# A nanobody against a DUF695 domain

How do you hold on to a surface where carboxylates lie beside oily side chains? Acids need polar partners if they are to give up their water, while leucines and aromatic rings want close nonpolar company. That was the problem posed by our target, a DUF695 domain-containing protein from Bacteroidota.

The target sequence: MKYSFNIHKYLTPTGLKKERPIIDIDNSSQYGWYFYDEINNLSSDFDYVEEIVEKIEDVLSGKTDFYEGFGFELYMIECDREKAVVKNIFEDDKVEAIIPIQEVYELMRDWRDYLRDFYK

The starting nanobody: QVQLQESGGGLVQAGGSLRLSCAASGITISDKLLAWYRQTPGKQRERIAIITSRGRTLYVDSVKGRFTISRDDAKNTMYLQMNSLIPEDTAVYYCNLREYTGGKPTDFWGRGTQVTVSS

Backbone model:
Amino acid sequence: MKYSFNIHKYLTPTGLKKERPIIDIDNSSQYGWYFYDEINNLSSDFDYVEEIVEKIEDVLSGKTDFYEGFGFELYMIECDREKAVVKNIFEDDKVEAIIPIQEVYELMRDWRDYLRDFYK
Amino acid sequence: QVQLQESGGGLVQAGGSLRLSCAASGITISDKLLAWYRQTPGKQRERIAIITSRGRTLYVDSVKGRFTISRDDAKNTMYLQMNSLIPEDTAVYYCNLREYTGGKPTDFWGRGTQVTVSS
Repeated sequence: MKYSFNIHKYLTPTGLKKERPIIDIDNSSQYGWYFYDEINNLSSDFDYVEEIVEKIEDVLSGKTDFYEGFGFELYMIECDREKAVVKNIFEDDKVEAIIPIQEVYELMRDWRDYLRDFYK
Repeated sequence: QVQLQESGGGLVQAGGSLRLSCAASGITISDKLLAWYRQTPGKQRERIAIITSRGRTLYVDSVKGRFTISRDDAKNTMYLQMNSLIPEDTAVYYCNLREYTGGKPTDFWGRGTQVTVSS
């Protein structure tokens, strides 16, 4: 997956200047399509991003065998030590992709680290 | 208090068109998953169309190509354009807003609007 981080600057309806962290995923990159729209909505849910990363690390270290997964809007992503299985929850849990777990871990870890630095 | 209010239902002849609207108050539709459901008497409510926070759409096969879901976040309103209507489309149509916190959904529902398609 190819991605970069940025700051979105905006005005509230009352004219107050605000900023939020965003991630830009190249949706033409391998596997980027499954995260492209959905992962940005986690920018305000840091505790959930932290939980996702911790659960994946538990699987990778052998503390657990399986993570029942994390989800957002269209997809539920289930993880074991080798792979992340992307299921469409609105199409009878149709498997849409099988992604090497390291690709998903690196994405979520990097997003967690960026969010952590933004909110410290 | 969250409210969703459907409008645009009514009686239409087969082959005709209707546009349903769902106006939200007490919650912004931005960053929310939106859907249309319908229910006929004696059947369970079925989800027929979904639009994601970023505008990706999904439809059940029975409405694909005839119905179009859309959202206007600036007006806090979503729509269902219903074309080539058939008597089997007769139902109460409900709008749904789904909010995610920590990966857990919370659903909000409208009261429904009747669509009746006559032959």

Every structure and binding outcome here was a computational estimate, and none was measured. Numbering runs sequentially along each chain, without an antibody scheme.

The site included the target's helical D37 and E38 and its loop residues D45, E73, L74 and F90. A script chose the swaps, all on the binder, and each variant was built from and compared with the incumbent, the best design up to that point.

## Across the three loops

We began with L33I and R54D together. In CDR1, L33 lay against the target's E73 and F90. In CDR2, R54 rested on the target's D37 and N40, close to its like-charged R20. With both swaps, predicted binding came out weaker than for the incumbent. The variant had no reliable placement, and the pair left us unable to blame either swap alone.

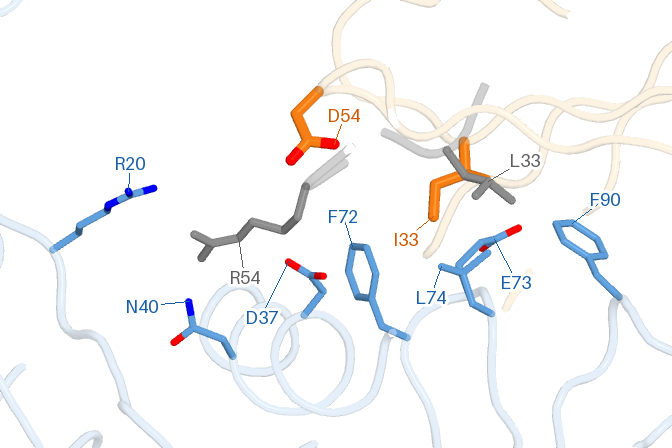
L33I and R54D near the target's R20, D37, E73 and F90, with old side chains gray, new ones orange and target residues blue. In every panel, a dashed line is a polar contact in that particular model; the text counts only contacts that most of the models share.

Next came R56T and G102Y. R56, in CDR2, made a salt bridge to the target's D37, hydrogen-bonded to Y75 and the backbone of W33, and leaned on W33 and L74. G102, in CDR3, hydrogen-bonded through its backbone to the target's D45. The prediction was reduced binding, with no dependable pose. Either the lost charge or the added bulk could have been responsible.

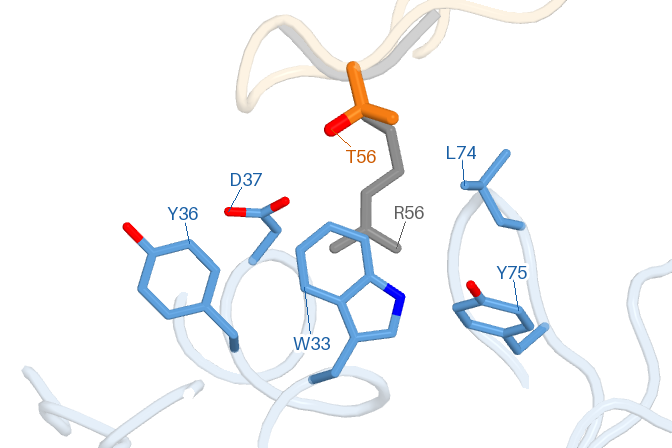
R56T near the target's W33, D37 and Y75, with the variant laid onto the earlier pose.

L58S changed a CDR2 leucine that sat against the target's L74. Once it was introduced, the modelled interaction weakened, and the binder's position became uncertain. A small hydroxyl side chain was probably a poor replacement for hydrocarbon beside a leucine.

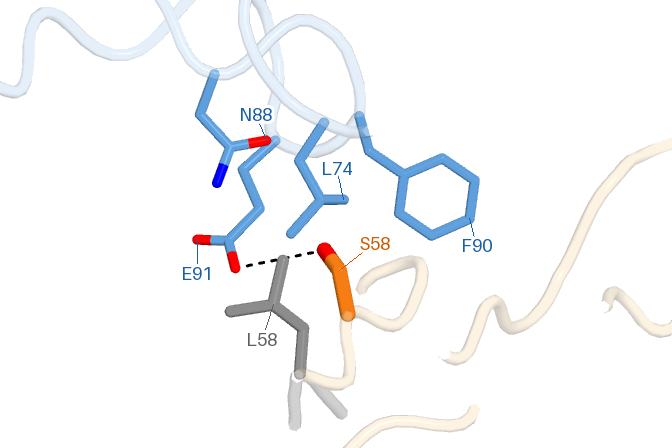
L58S near the target's L74, F90 and E91.

## CDR2 and the acidic helix

R54G removed the arginine lying against the target's D37 and N40, near R20. With this swap, predicted binding came out stronger, and the variant became the incumbent. Glycine only grazed D37, so the gain plausibly came from relieving the repulsion from R20.

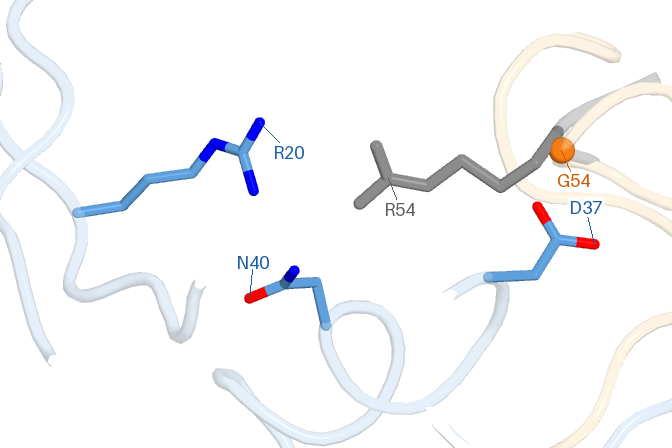
R54G near the target's R20, D37 and N40.

R56Y replaced an arginine that now touched the target's W33, Y36 and L74, salt-bridged D37 and hydrogen-bonded to Y75. The computed verdict was sharply reduced binding, without a trustworthy pose. Tyrosine could offer a ring and a hydroxyl, but the aspartate had presumably been better served by a flexible, positive partner.

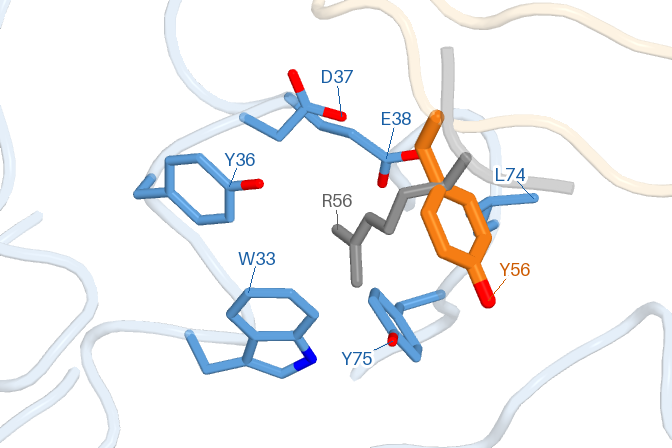
R56Y near the target's W33, Y36, D37 and Y75.

Then we had K32A with G54Y. K32, in CDR1, just brushed the target's E73, as G54 did D37. Once both were introduced, the modelled interaction strengthened, giving a new incumbent. A32 still only skimmed E73, whereas Y54 lay against D37 and E38 and hydrogen-bonded to E38. Elsewhere, the binder's Y100 gained contact with the target's F72, while T52 lost a hydrogen bond to D37 and R56 lost its salt bridge. Tyrosine seemed well suited, covering the helix and bonding to an acid without carrying a charge, but its share of the gain was never isolated.

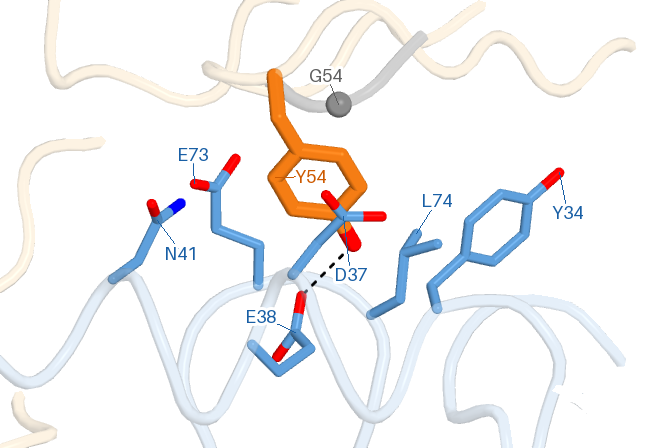
G54Y near the target's D37, E38 and N41.

## CDR3 and its neighbouring loops

G103A added a methyl group to a CDR3 glycine that lightly touched the target's D45, Y48 and G71. With it, predicted binding came out far weaker, and no convincing pose emerged. Such faint contacts did not explain the drop. Perhaps the loop needed a backbone shape, or a clearance, that only glycine allowed.

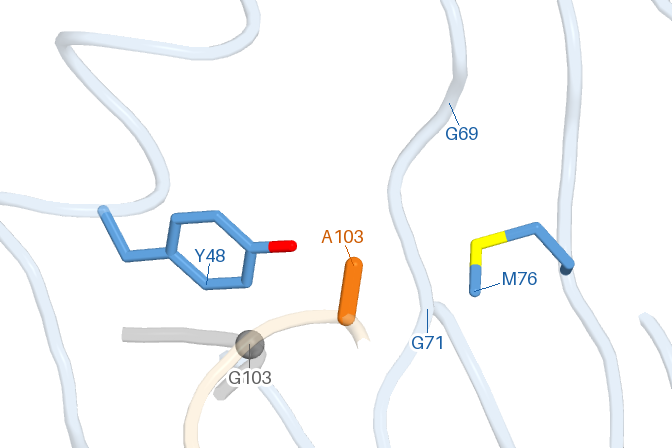
G103A near the target's Y48, G69 and G71.

Y54N was paired with R56L. Y54 had been resting on the target's D37 and E38 and bonding to E38, while R56 had no persistent contact in this incumbent. The forecast was greatly reduced binding, with the placement unresolved. Asparagine lacked tyrosine's reach and surface, though losing the arginine's charge near the acids may also have mattered.

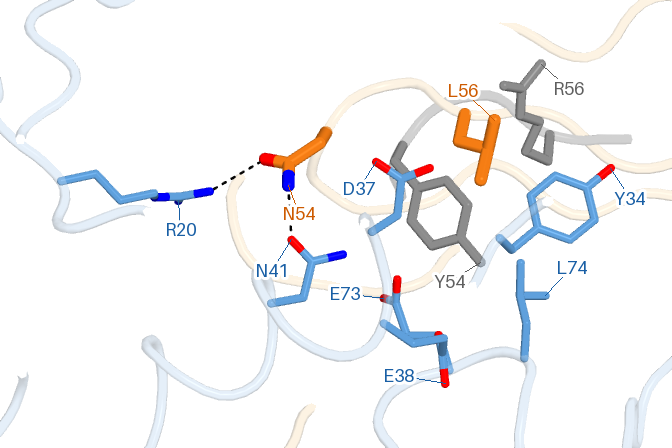
Y54N and R56L near the target's Y34, D37, E38 and L74.

L33I now returned by itself, at the leucine touching the target's E73 and F90. Once it was introduced, the modelled interaction weakened greatly, and the pose could not be trusted. Isoleucine has the same atoms as leucine but branches nearer the backbone, so this spot apparently cared about shape as well as oiliness.

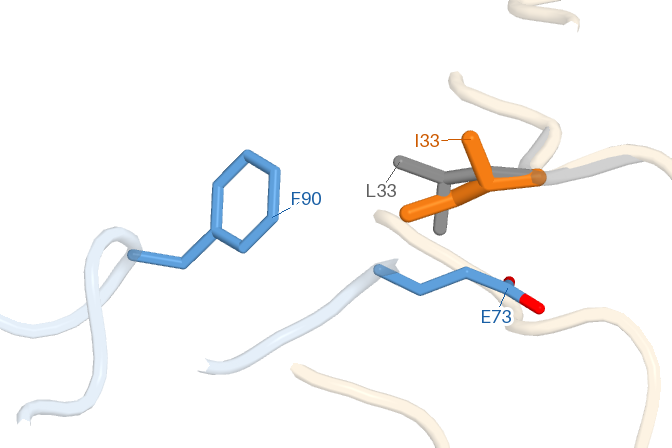
L33I near the target's E73 and F90, with the variant laid onto the earlier pose.

G102S altered the glycine whose backbone bonded to the target's D45. With serine, predicted binding came out weaker than for the incumbent. Yet S102 kept that bond, added a side-chain hydrogen bond to D45 and touched Y48. The contacts did not account for the result, and there may have been a cost in loop conformation.

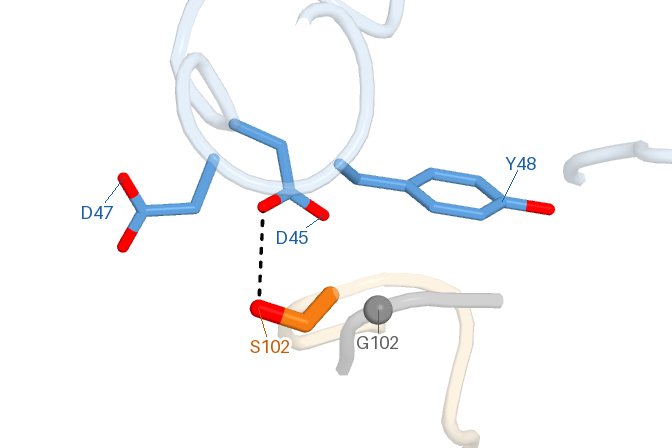
G102S near the target's D45, D47 and Y48.

## CDR2 around L74

Y54R came with L58N. Y54 engaged the target's D37 and E38, and L58 lay against its L74 and E91. The prediction was much reduced binding, with no settled pose. Both swaps were suspects, since one restored a positive charge near the target's R20 and the other put a polar group beside L74.

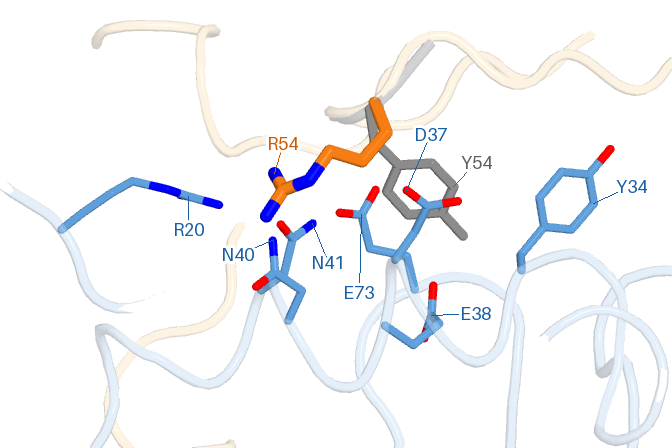
Y54R near the target's R20, D37 and E38, with the variant laid onto the earlier pose.

S53R was combined with R56T. S53, in CDR2, hydrogen-bonded to the target's E73 through both backbone and hydroxyl, and R56 still lacked a stable partner. Once these were introduced, the modelled interaction weakened severely, leaving the placement in doubt. Arginine may have been too long for serine's close grip on the acid, but the swaps could not be separated.

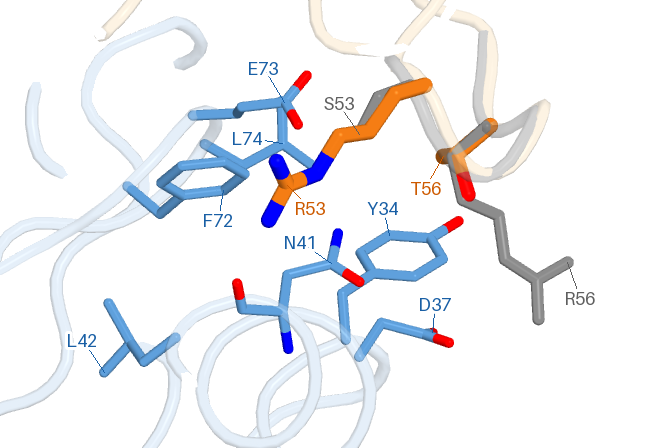
S53R and R56T near the target's D37, N41 and E73, with the variant laid onto the earlier pose.

L58I changed the branching of the leucine against the target's L74 and E91. With it, predicted binding came out far stronger, and this variant took over as incumbent. I58 kept both contacts and also reached the target's Y34. The binder's R56 regained its salt bridge to D37, Y54 picked up F72, and Y100 traded its F72 contact for a hydrogen bond to the backbone of E73. Isoleucine probably seated CDR2 more snugly, letting other residues settle. Notice that the same exchange had been costly at position 33.

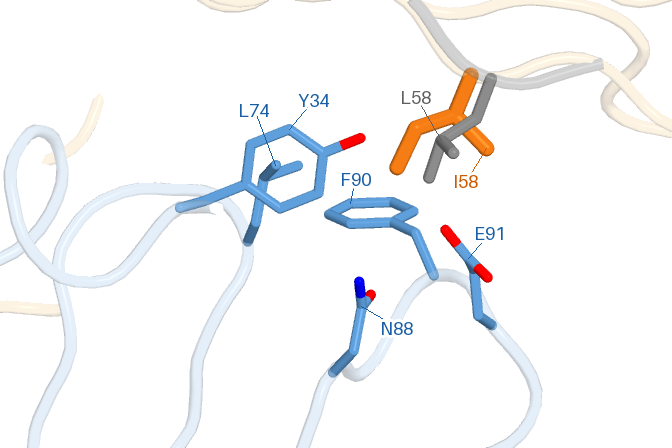
L58I near the target's Y34, L74 and E91.

## Around E73 and the helix

L33H put an imidazole where leucine met the target's E73 and F90. The computed call was strongly reduced binding, without a credible pose. Histidine might in principle have bonded to the acid or stacked on the ring, but a flat, polar side chain apparently could not reproduce leucine's fit.

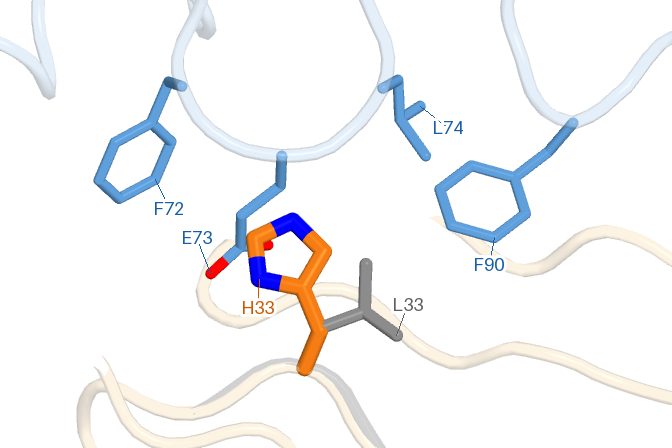
L33H near the target's E73 and F90, with the variant laid onto the earlier pose.

Y54E replaced the tyrosine that now touched the target's D37 and F72 and bonded to E38. Once it was introduced, the modelled interaction weakened drastically, and the binder found no reliable seat. The likely reason was a carboxylate facing two others, compounded by the loss of the ring.

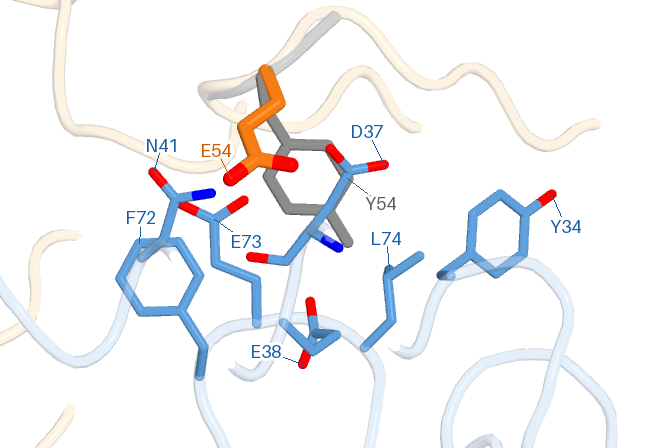
Y54E near the target's D37, E38 and F72, with the variant laid onto the earlier pose.

T52W and S53W changed neighbouring CDR2 residues, T52 resting on the target's L74 and S53 bonding to E73. With both, predicted binding came out far weaker, and the binder adopted a different pose. W52 met the target's D37 and N41, while W53 bonded through its backbone to H8 and lay against H8, R20, I22, N40 and S43. Presumably the original arrangement had no room for this pair of large rings.

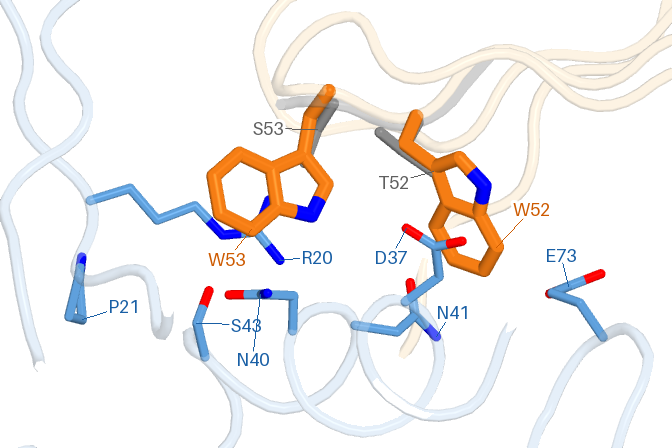
T52W and S53W near the target's R20, D37, N41 and E73, with the old binder laid onto the new pose.

Y100W enlarged the CDR3 tyrosine that lay on the target's E73 and hydrogen-bonded to its backbone. The prediction was heavily reduced binding. W100 still touched E73, but the hydrogen bond was gone, suggesting that tyrosine's hydroxyl had supplied something a larger ring could not.

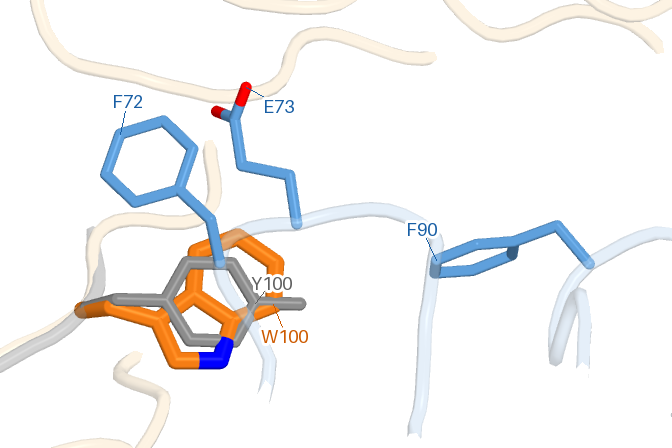
Y100W near the target's F72, E73 and F90.

L33A and Y100K changed two residues against the target's E73, with L33 also touching F90 and Y100 bonding to E73's backbone. Once both were introduced, the modelled interaction weakened markedly, and no pose was dependable. Lysine offered a complementary charge, but that apparently could not offset the combined loss of leucine's bulk and tyrosine's ring and hydroxyl.

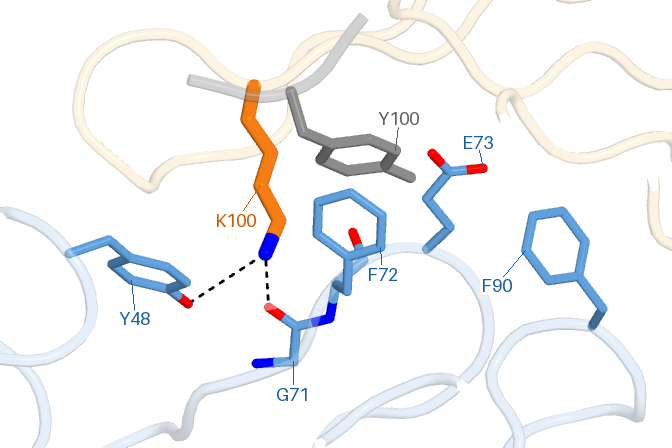
Y100K near the target's F72, E73 and F90.

## The interface as a whole

The best design was therefore the L58I variant, carrying K32A, R54Y (by way of glycine) and L58I relative to the start. Its predicted binding was far stronger than the starting nanobody's, and its modelled interface was confident.

Its sequence: QVQLQESGGGLVQAGGSLRLSCAASGITISDALLAWYRQTPGKQRERIAIITSYGRTIYVDSVKGRFTISRDDAKNTMYLQMNSLIPEDTAVYYCNLREYTGGKPTDFWGRGTQVTVSS

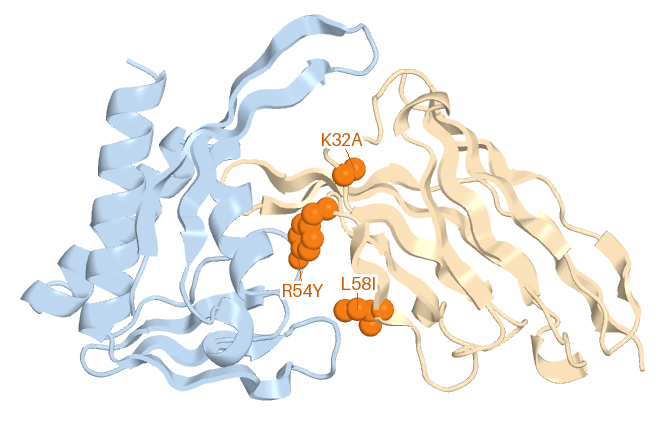
The final complex, with the target pale blue, the binder pale orange and side chains that differ from the start as orange spheres.

So what did this target want? The predictions favored a fitted nonpolar surface on the binder, with leucine at 33 against the target's E73 and F90 and isoleucine at 58 against Y34, L74 and E91. The binder's I50 and framework R47 also covered F90, though neither was varied.

For the acids, they favored precisely placed partners: tyrosine at 54 for the target's E38, arginine at 56 for D37, and tyrosine at 100 for the backbone of E73. Small residues at 52 and 53, threonine on L74 and serine bonding to E73, also looked worth keeping, although they were changed only in combinations. In CDR3, glycine was preferred at both 102 and 103.

They argued against an acid at binder position 54, and probably an arginine there too, against polar residues at 33 and 58, and against added bulk at 52 and 53 or in the CDR3 glycines. They also warned against treating leucine and isoleucine as interchangeable, or taking an extra hydrogen bond as a sure gain.